# Designing a helical minibinder against a Pseudomonas DUF3077 protein

The target was a DUF3077 domain-containing protein from Pseudomonas, possibly represented here by a single domain.

Target sequence: MKHLTTTEVRFISPAHAHKKQELFRVNPDINVQIALHIASDLLASVMDSLADAASGGIPLEGNNAFMVTHTVESARAALSSVLGKFEKINDLNLGA

The binding site lay mostly along two helical stretches, where a band of nonpolar side chains was bordered by charged and polar ones. Design began from a 64-residue, three-helix minibinder.

Starting sequence: MIEELRRMVERLRRASGGGGALVEALTRLFRLYEELQPVLEKVDPELAEDVSETQRRLIRAVAA

The predicted pose of the binder on its target:
């Protein structure tokens, strides 16, 4: 009946900000299955570029390094939004 | 590490009745990250540790 949904997670600050200028957020209330599939797709999209850089092929520099880093950070934020839901559930079970 | 993840996935499948859509989504993600982690660690070890920590916390939270 009820489906688990994401919590709000803010992420990615500009270079000048250090504590309160996260530009992006994971929307709350998204089905966690969707969030997990999106996180998987984001990680899959950068696999070849990472493998090439790690094996000494095409180096990951400049704009490509920026894109890969932000893609991985977006996937991590989606994971955190799912984690936040389970932590809230676990806290209610332990702290209530 | 890899063995702990496999055992956790098996526990989740048994607890959820053998294969709910949530378990399948988690399993796909964890298997993909197993392939990604070594290459990400070589390229950006701090980011690799951040993602690995988030994954470990998620596995623990789901299994609790």
């Amino acid at each position: 009946m009820k489906h688990l949904t994401t919590t709000e997670v803010r992420f990615i600050s500009p270079a000048h900000a250090h504590k309160k200028q996260e530009l992006f957020r994971v929307n709350p209330d998204i089905n966690v299955q969707i969030a997990l599939h999106i996180a998987s797709d984001l990680l899959a999209s950068v696999m070849d570029s990472l493998a090439d850089a790690a094996s000494g092929g095409i180096p990951l520099e400049g704009n490509n390094a920026f894109m890969v880093t932000h893609t991985v950070e977006s996937a991590r934020a989606a994971l955190s939004s799912v984690l936040g839901k389970f932590e809230k559930i676990n806290d209610l079970n332990l702290g209530a | 590490m890899i063995e702990e993840l496999r055992r956790m996935v098996e526990r989740l499948r048994r607890a959820s009745g053998g294969g709910g859509a949530l378990v399948e989504a988690l399993t796909r993600l964890f298997r993909l990250y197993e392939e990604l982690q070594p290459v990400l660690e070589k390229v950006d070890p701090e980011l690799a540790e951040d993602v690995s920590e988030t994954q470990r916390r998620l596995i623990r939270a789901v299994a609790a």

Binder helix 2 followed the target from Gln33 to Ala54, while helix 3 followed it from Thr69 to Asn90. All structures and binding effects described here were predicted by computation, not measured. Each variant was made from the template, meaning the best design so far, and compared with it. Residues below belong to the binder unless identified as the target's.

## The nonpolar band and its borders

The first variant carried leucine in place of Val39, phenylalanine in place of Leu40 and alanine in place of Arg57. Predicted affinity fell sharply. Val39 and Leu40 had both rested against target Leu50, and Arg57 had formed a salt bridge with target Glu87. The variant could not be placed reliably on the target, perhaps because it crowded one patch while removing a charge pair from another.

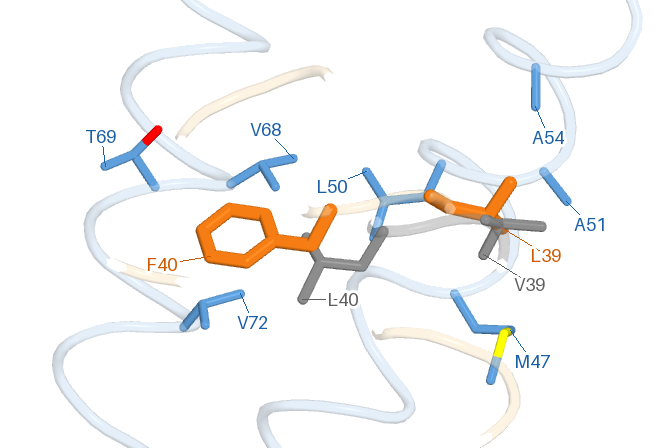
Leucine in place of Val39 and phenylalanine in place of Leu40 near target Leu50 and Val72, with old side chains gray, new ones orange and target residues blue. Here and below, any dashes link polar atoms that lie close in one sampled model; the text goes by what most predictions agree on, which may be fewer bonds.

Alanine in place of Met8, arginine in place of Glu35 and glutamate in place of Asp50 were strongly disfavored by the calculation. Position 8 stayed off the interface, and position 35 still only grazed target Met47. Glu50 kept the aspartate's contact with target Arg76, but its longer side chain brought negative charge close to target Glu73, a plausible source of repulsion.

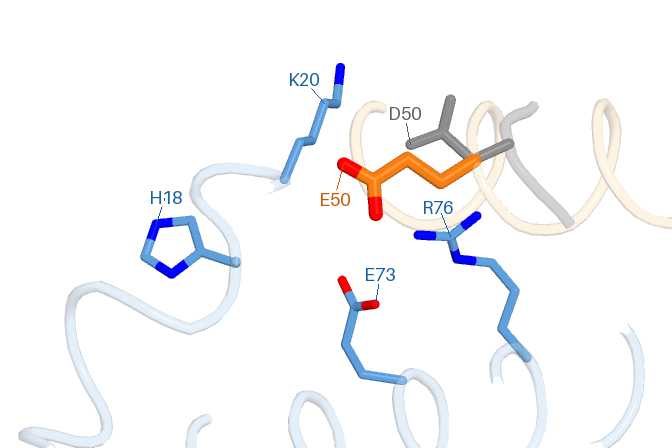
Glutamate in place of Asp50, with target Glu73 and Arg76.

Valine in place of Leu22, aspartate in place of Leu26 and isoleucine in place of Val43 were predicted to impair binding severely. No dependable binding arrangement emerged. Leu26 had lain against target Leu36, and Val43 against target Leu50, Ala53 and Ala54. The aspartate was a natural suspect, since moving a charge from water onto a nonpolar surface is costly.

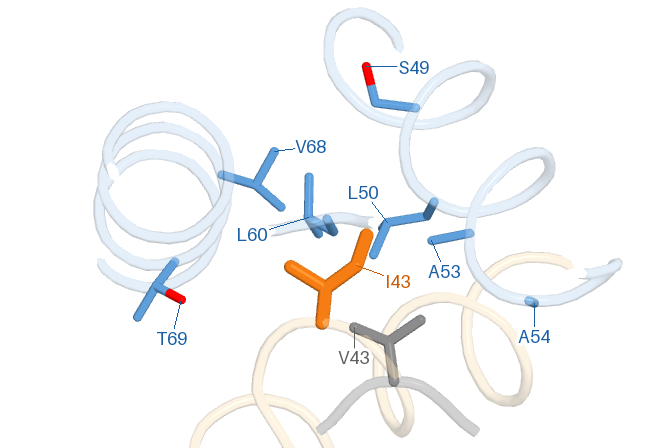
Isoleucine in place of Val43, overlaid on the template's pose near target Leu50, Ala53 and Ala54.

With alanine in place of Leu29 and arginine in place of Lys42, predicted affinity fell steeply. Leu29 had spanned both target stretches, touching Ala39, Ser40 and Leu79; alanine offered only a backbone hydrogen bond to target Ser40. Arg42 met target Ala54 more loosely than lysine had, and Arg28 lost its hydrogen bond to target His37. A gap left by the leucine probably contributed.

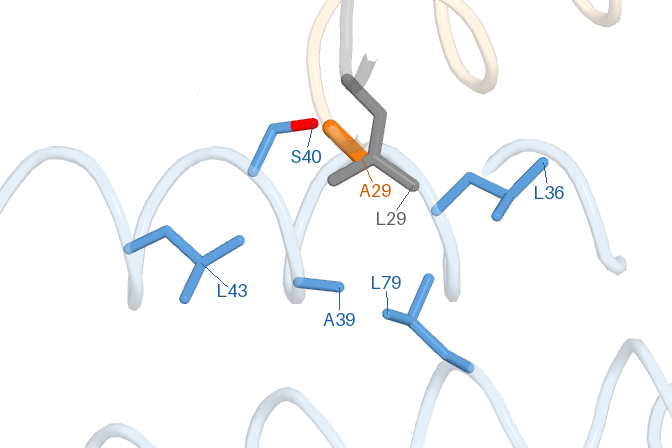
Alanine in place of Leu29, with target Ala39, Ser40 and Leu79.

Methionine in place of Glu35 and threonine in place of Ala64 were predicted to destabilize the complex greatly. The original residues had merely brushed target Met47 and Asn90, respectively, yet the variant's placement became uncertain. The contacts did not explain so large an effect.

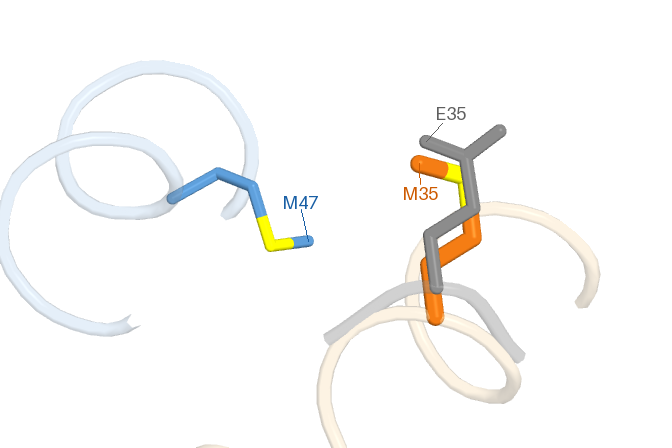
Methionine in place of Glu35, beside target Met47.

Another variant combined methionine in place of Glu35 with leucine in place of both Arg57 and Ala61. The calculation strongly disfavored it and found no convincing bound position. Leucine could not reproduce the salt bridge from Arg57 to target Glu87, and it added bulk where Ala61 had made a backbone hydrogen bond to target Asn90. Met35, shared with the previous variant, also remained suspect.

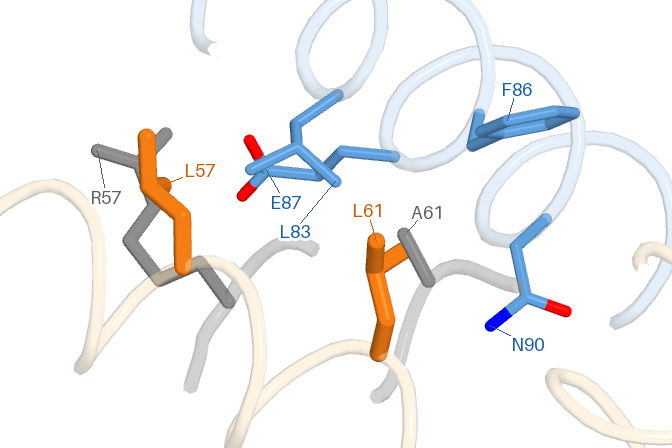
Leucine in place of Arg57 and Ala61, near target Leu83, Phe86, Glu87 and Asn90.

## Around target Met47, Leu50 and Val72

Glutamine in place of Leu22, phenylalanine in place of Leu36 and tryptophan in place of Val51 brought a large fall in predicted affinity. Binder Leu36 had nestled among target Leu43, Met47 and Leu50, while Val51 had leaned on target Arg76. The aromatic rings may have been too bulky, though there was no trustworthy model of the complex to check. The starting design remained the template.

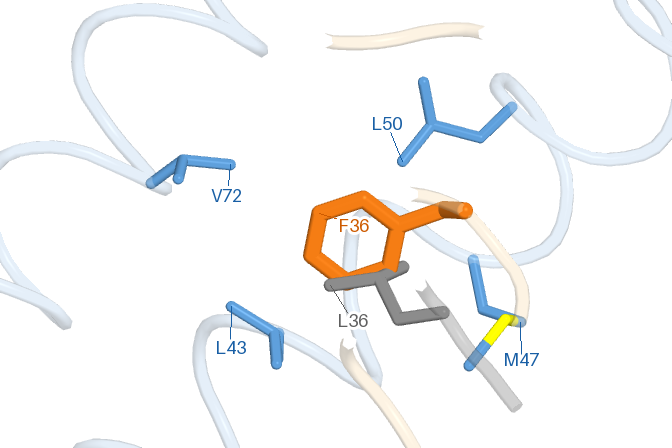
Phenylalanine in place of binder Leu36, with target Leu43, Met47 and Leu50.

Proline in place of Ala21 and histidine in place of Val39 were predicted to improve binding. His39 retained the valine's contacts with target Leu50, Ala51 and Ala54, whereas Pro21 touched target Gln33 more lightly than alanine had. Elsewhere, Leu22 settled against target Phe86 and Leu40 against target Val72, while Val43 drew away from target Ala53 and Ala54. Proline often suits the start of a helix, and histidine can cover a nonpolar patch while exposing polar atoms to water, so either might have helped. Both changes entered the template.

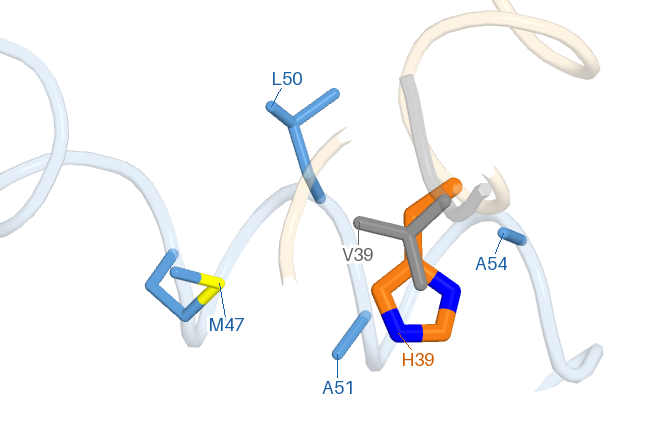
Histidine in place of Val39, with target Leu50, Ala51 and Ala54.

Phenylalanine in place of Leu12, with arginine in place of both Glu35 and Lys42, left predicted affinity essentially unchanged. The binder, however, sat differently. Position 12, previously away from the interface, now met target Leu50 and Ala54; position 35 moved from target Met47 to target Leu83 and a salt bridge with target Glu87. The tie therefore said little about these changes in the original arrangement, and the template was kept.

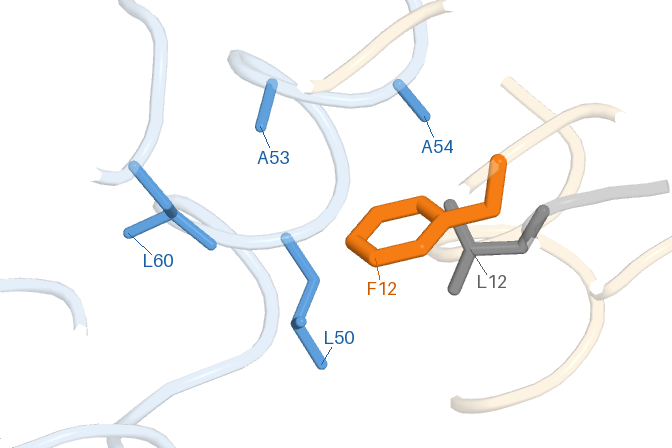
Phenylalanine in place of Leu12 near target Leu50 and Ala54, with the template overlaid on the variant's pose.

Aspartate in place of Leu47 and arginine in place of Gln55 were predicted to destabilize the complex severely. Leu47 had contacted target Thr69, Val72 and Glu73, while Gln55 had only skimmed target Leu79. The variant's position was unresolved, but aspartate would plausibly have sacrificed nonpolar contact and repelled the target's glutamate.

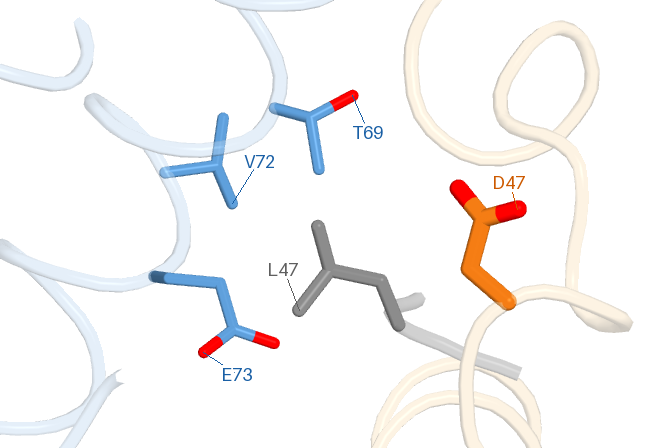
Aspartate in place of Leu47, overlaid on the template's pose near target Thr69, Val72 and Glu73.

Phenylalanine in place of Leu12, paired with serine in place of Gln55, was disfavored by the calculation. This time position 12 stayed clear of the target, and serine grazed target Leu79 just as glutamine had. These contacts offered no clear explanation.

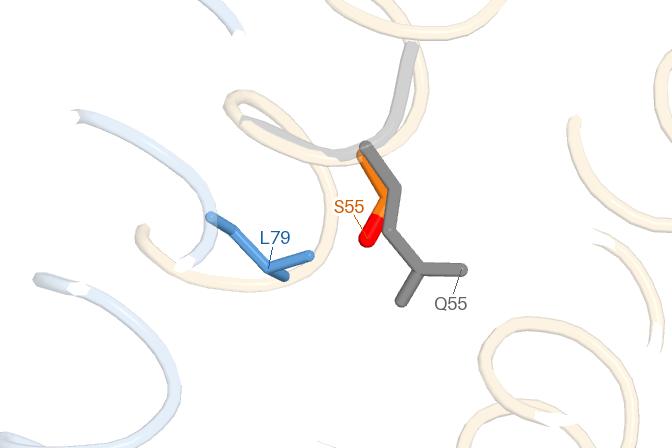
Serine in place of Gln55, beside target Leu79.

With tryptophan in place of Leu36, tyrosine in place of Lys42 and leucine in place of Gln55, predicted affinity fell far below the template's. Leu36 had reached target Leu43, Met47 and Leu50, but tryptophan kept only the methionine, suggesting that its broad ring fitted poorly. Tyr42 made fuller contact with target Ala54, and position 55 lost its slight touch on target Leu79.

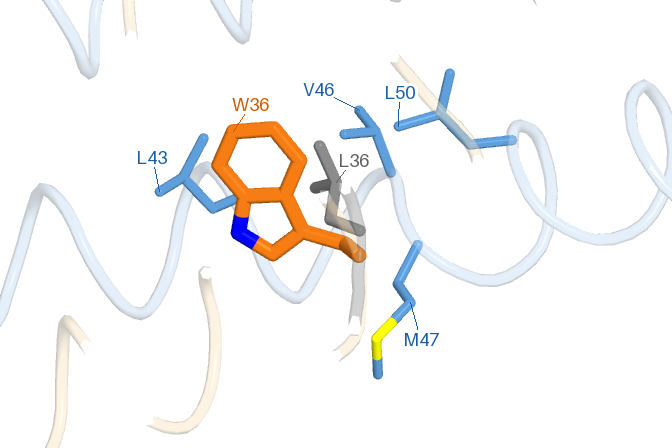
Tryptophan in place of binder Leu36, with target Leu43, Val46, Met47 and Leu50.

## Between the target helices, from Leu43 to Phe86

Methionine in place of Leu22, valine in place of Leu26 and glycine in place of Val51 were heavily disfavored by the calculation, and no reliable complex formed in the model. Leu22 had covered target Met1 and Phe86, Leu26 target Leu36, and Val51 target Arg76. The shorter residues at 26 and 51 may have left gaps, and glycine also tends to weaken helices.

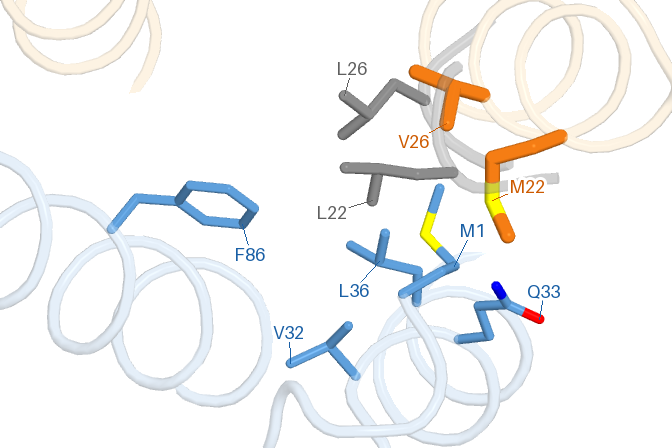
Methionine in place of Leu22 and valine in place of Leu26, overlaid on the template's pose near target Met1, Leu36 and Phe86.

Tyrosine in place of Leu29, tryptophan in place of Leu40 and leucine in place of Lys42 were predicted to impair binding greatly. Tyr29 still reached target Leu43 and Leu79, but position 40 moved from target Val72 to target Leu36, and position 42 from target Ala54 to target Met1 and Phe86. This repositioning of the binder suggested that the original arrangement accommodated the large rings poorly.

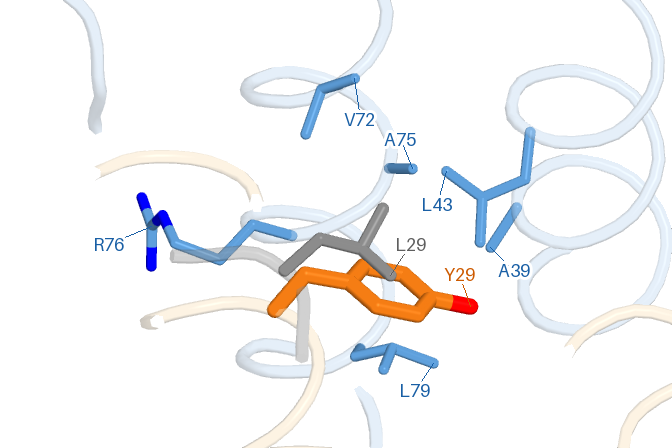
Tyrosine in place of Leu29 near target Leu43, Arg76 and Leu79, with the template overlaid on the variant's pose.

Valine in place of Leu32 and threonine in place of Val51 produced a steep fall in predicted affinity. Position 32 kept target Ala44 and exchanged target Ser40 for target Leu43. Thr51 only brushed target Val72 and Arg76, where valine had sat firmly against the arginine. Threonine resembles valine in shape, so its hydroxyl may have been unwelcome there.

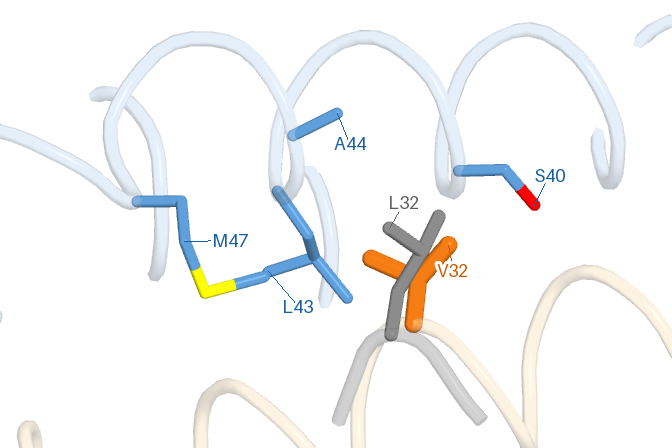
Valine in place of Leu32, with target Ser40, Leu43 and Ala44.

Alanine in place of Leu29 and isoleucine in place of Val62 were predicted to destabilize the complex. Ile62 preserved the contact with target Phe86, but Ala29 gave up target Ala39, Leu43 and Leu79 for a backbone hydrogen bond to target Ser40. As with the earlier Ala29 variant, lost nonpolar contact seemed the likeliest cause.

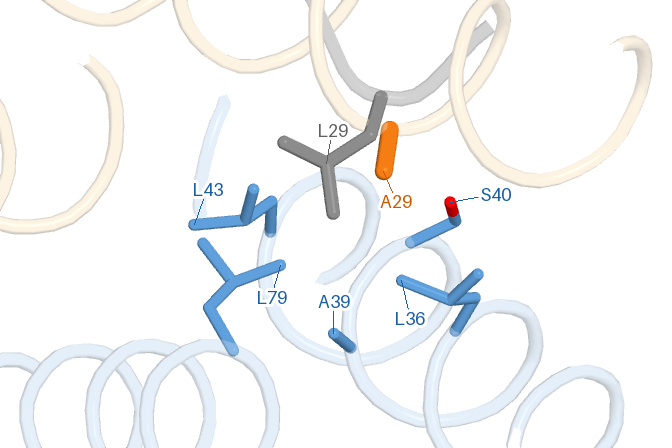
Alanine in place of Leu29, with target Ala39, Ser40, Leu43 and Leu79.

A variant with valine in place of Thr54 and phenylalanine in place of Leu58 was strongly disfavored by the calculation. Position 54 traded target Ser80 for target Arg76. Phe58 kept target Val82 and Leu83 and added target Leu79 and Phe86, but Leu22 lost target Phe86 and Leu40 lost target Val72. The ring may have gained its contacts by disturbing the wider fit.

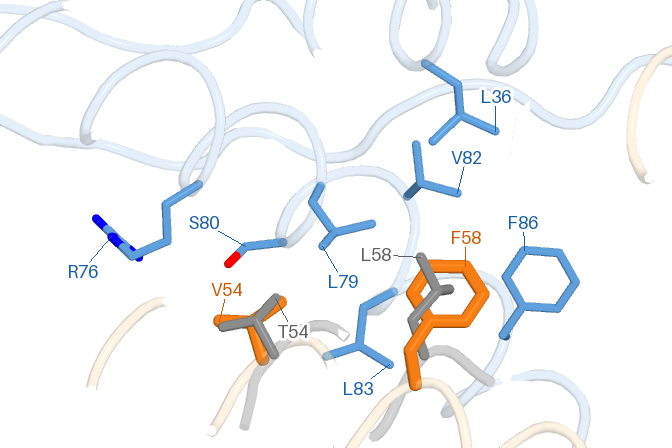
Valine in place of Thr54 and phenylalanine in place of Leu58, near target Arg76, Leu79, Leu83 and Phe86.

Phenylalanine in place of Leu22, lysine in place of Leu26 and glutamate in place of Arg57 were predicted to impair binding drastically. The bound geometry was indeterminate. Judging from the template, Lys26 would have put a charge against target Leu36, and Glu57 would have turned attraction to target Glu87 into repulsion. Phe22 might also have crowded target Phe86.

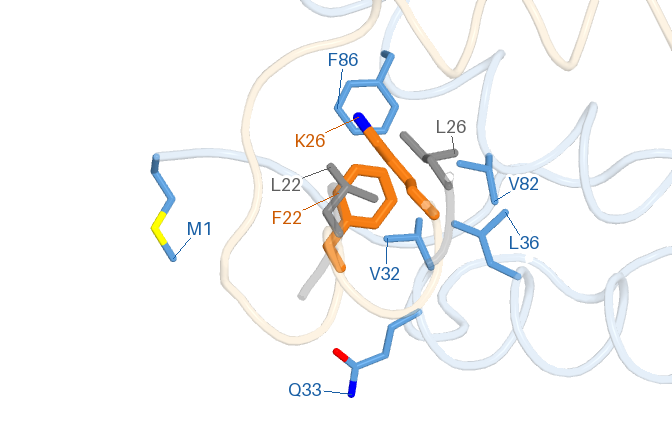
Phenylalanine in place of Leu22 and lysine in place of Leu26, near target Met1, Leu36 and Phe86.

With arginine in place of Ala15, valine in place of Leu32 and isoleucine in place of Val62, predicted affinity rose. Position 15 made no lasting target contact before or after, and Ile62 stayed against target Phe86. Val32 again shifted from target Ser40 to target Leu43, which Tyr33 also reached, while Leu29 regained target Ser40 and Leu40 lost target Val72. A closer fit around target Leu43 may have helped, though no change was tested alone. Val32 and Ile62 had each appeared in a disfavored variant, so this result cast further suspicion on their earlier partners, Thr51 and Ala29. All three changes were kept.

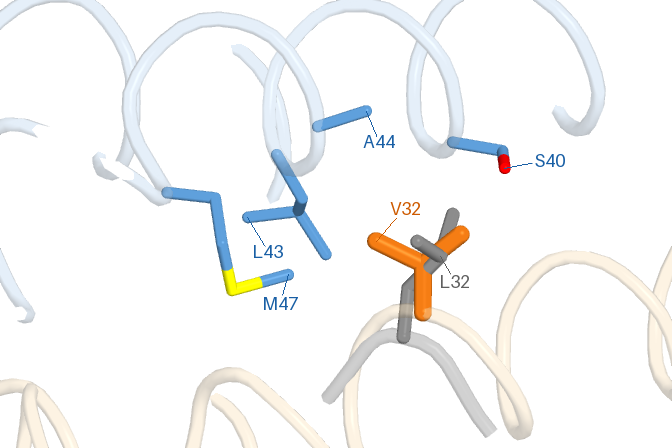
Valine in place of Leu32, with target Ser40, Leu43, Ala44 and Met47.

## What the target wants from a binder

That last variant was the best overall. It carried Arg15, Pro21, Val32, His39 and Ile62, and its confidently modelled interface was predicted to bind far better than that of the starting design.

Final sequence: MIEELRRMVERLRRRSGGGGPLVEALTRLFRVYEELQPHLEKVDPELAEDVSETQRRLIRAIAA

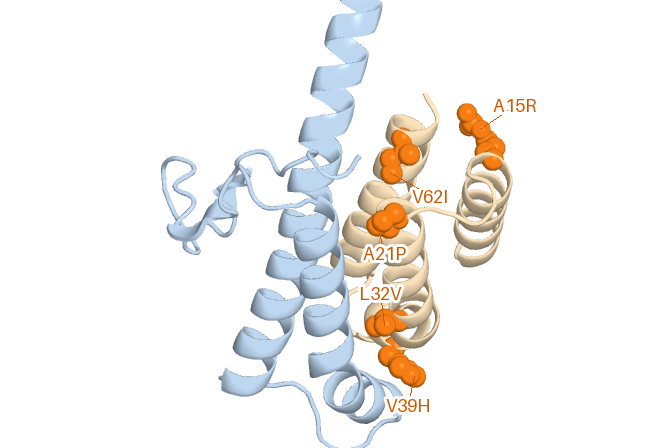
The final complex, with the target pale blue, the binder pale orange and side chains that differ from the start as orange spheres.

The predictions favored a strip of medium-sized nonpolar side chains. On helix 2, Leu29 bridged target Ala39 and Leu79, Val32 and Leu36 met target Leu43, and Leu40 and Val43 covered target Leu50, with His39 alongside. On helix 3, Leu47 met target Val72, Val51 met target Arg76, and Leu58 met target Val82 and Leu83. Leu22 and Ile62 shared target Phe86.

At the borders, the favored designs kept complementary charges, with Arg28 facing target Asp41 and Arg57 facing target Glu87. Arg28 was never varied, but every variant that replaced Arg57 was strongly disfavored.

The predictions argued against charges at positions 26 and 47, glutamate at 50, alanine at 29, and glycine or threonine at 51. They also went against variants with large aromatic rings at 29, 36, 40, 51 or 58. Because changes always came in groups, these preferences remain inferences, but together they favored preserving the leucine-rich core and its flanking salt bridges while making modest adjustments around them.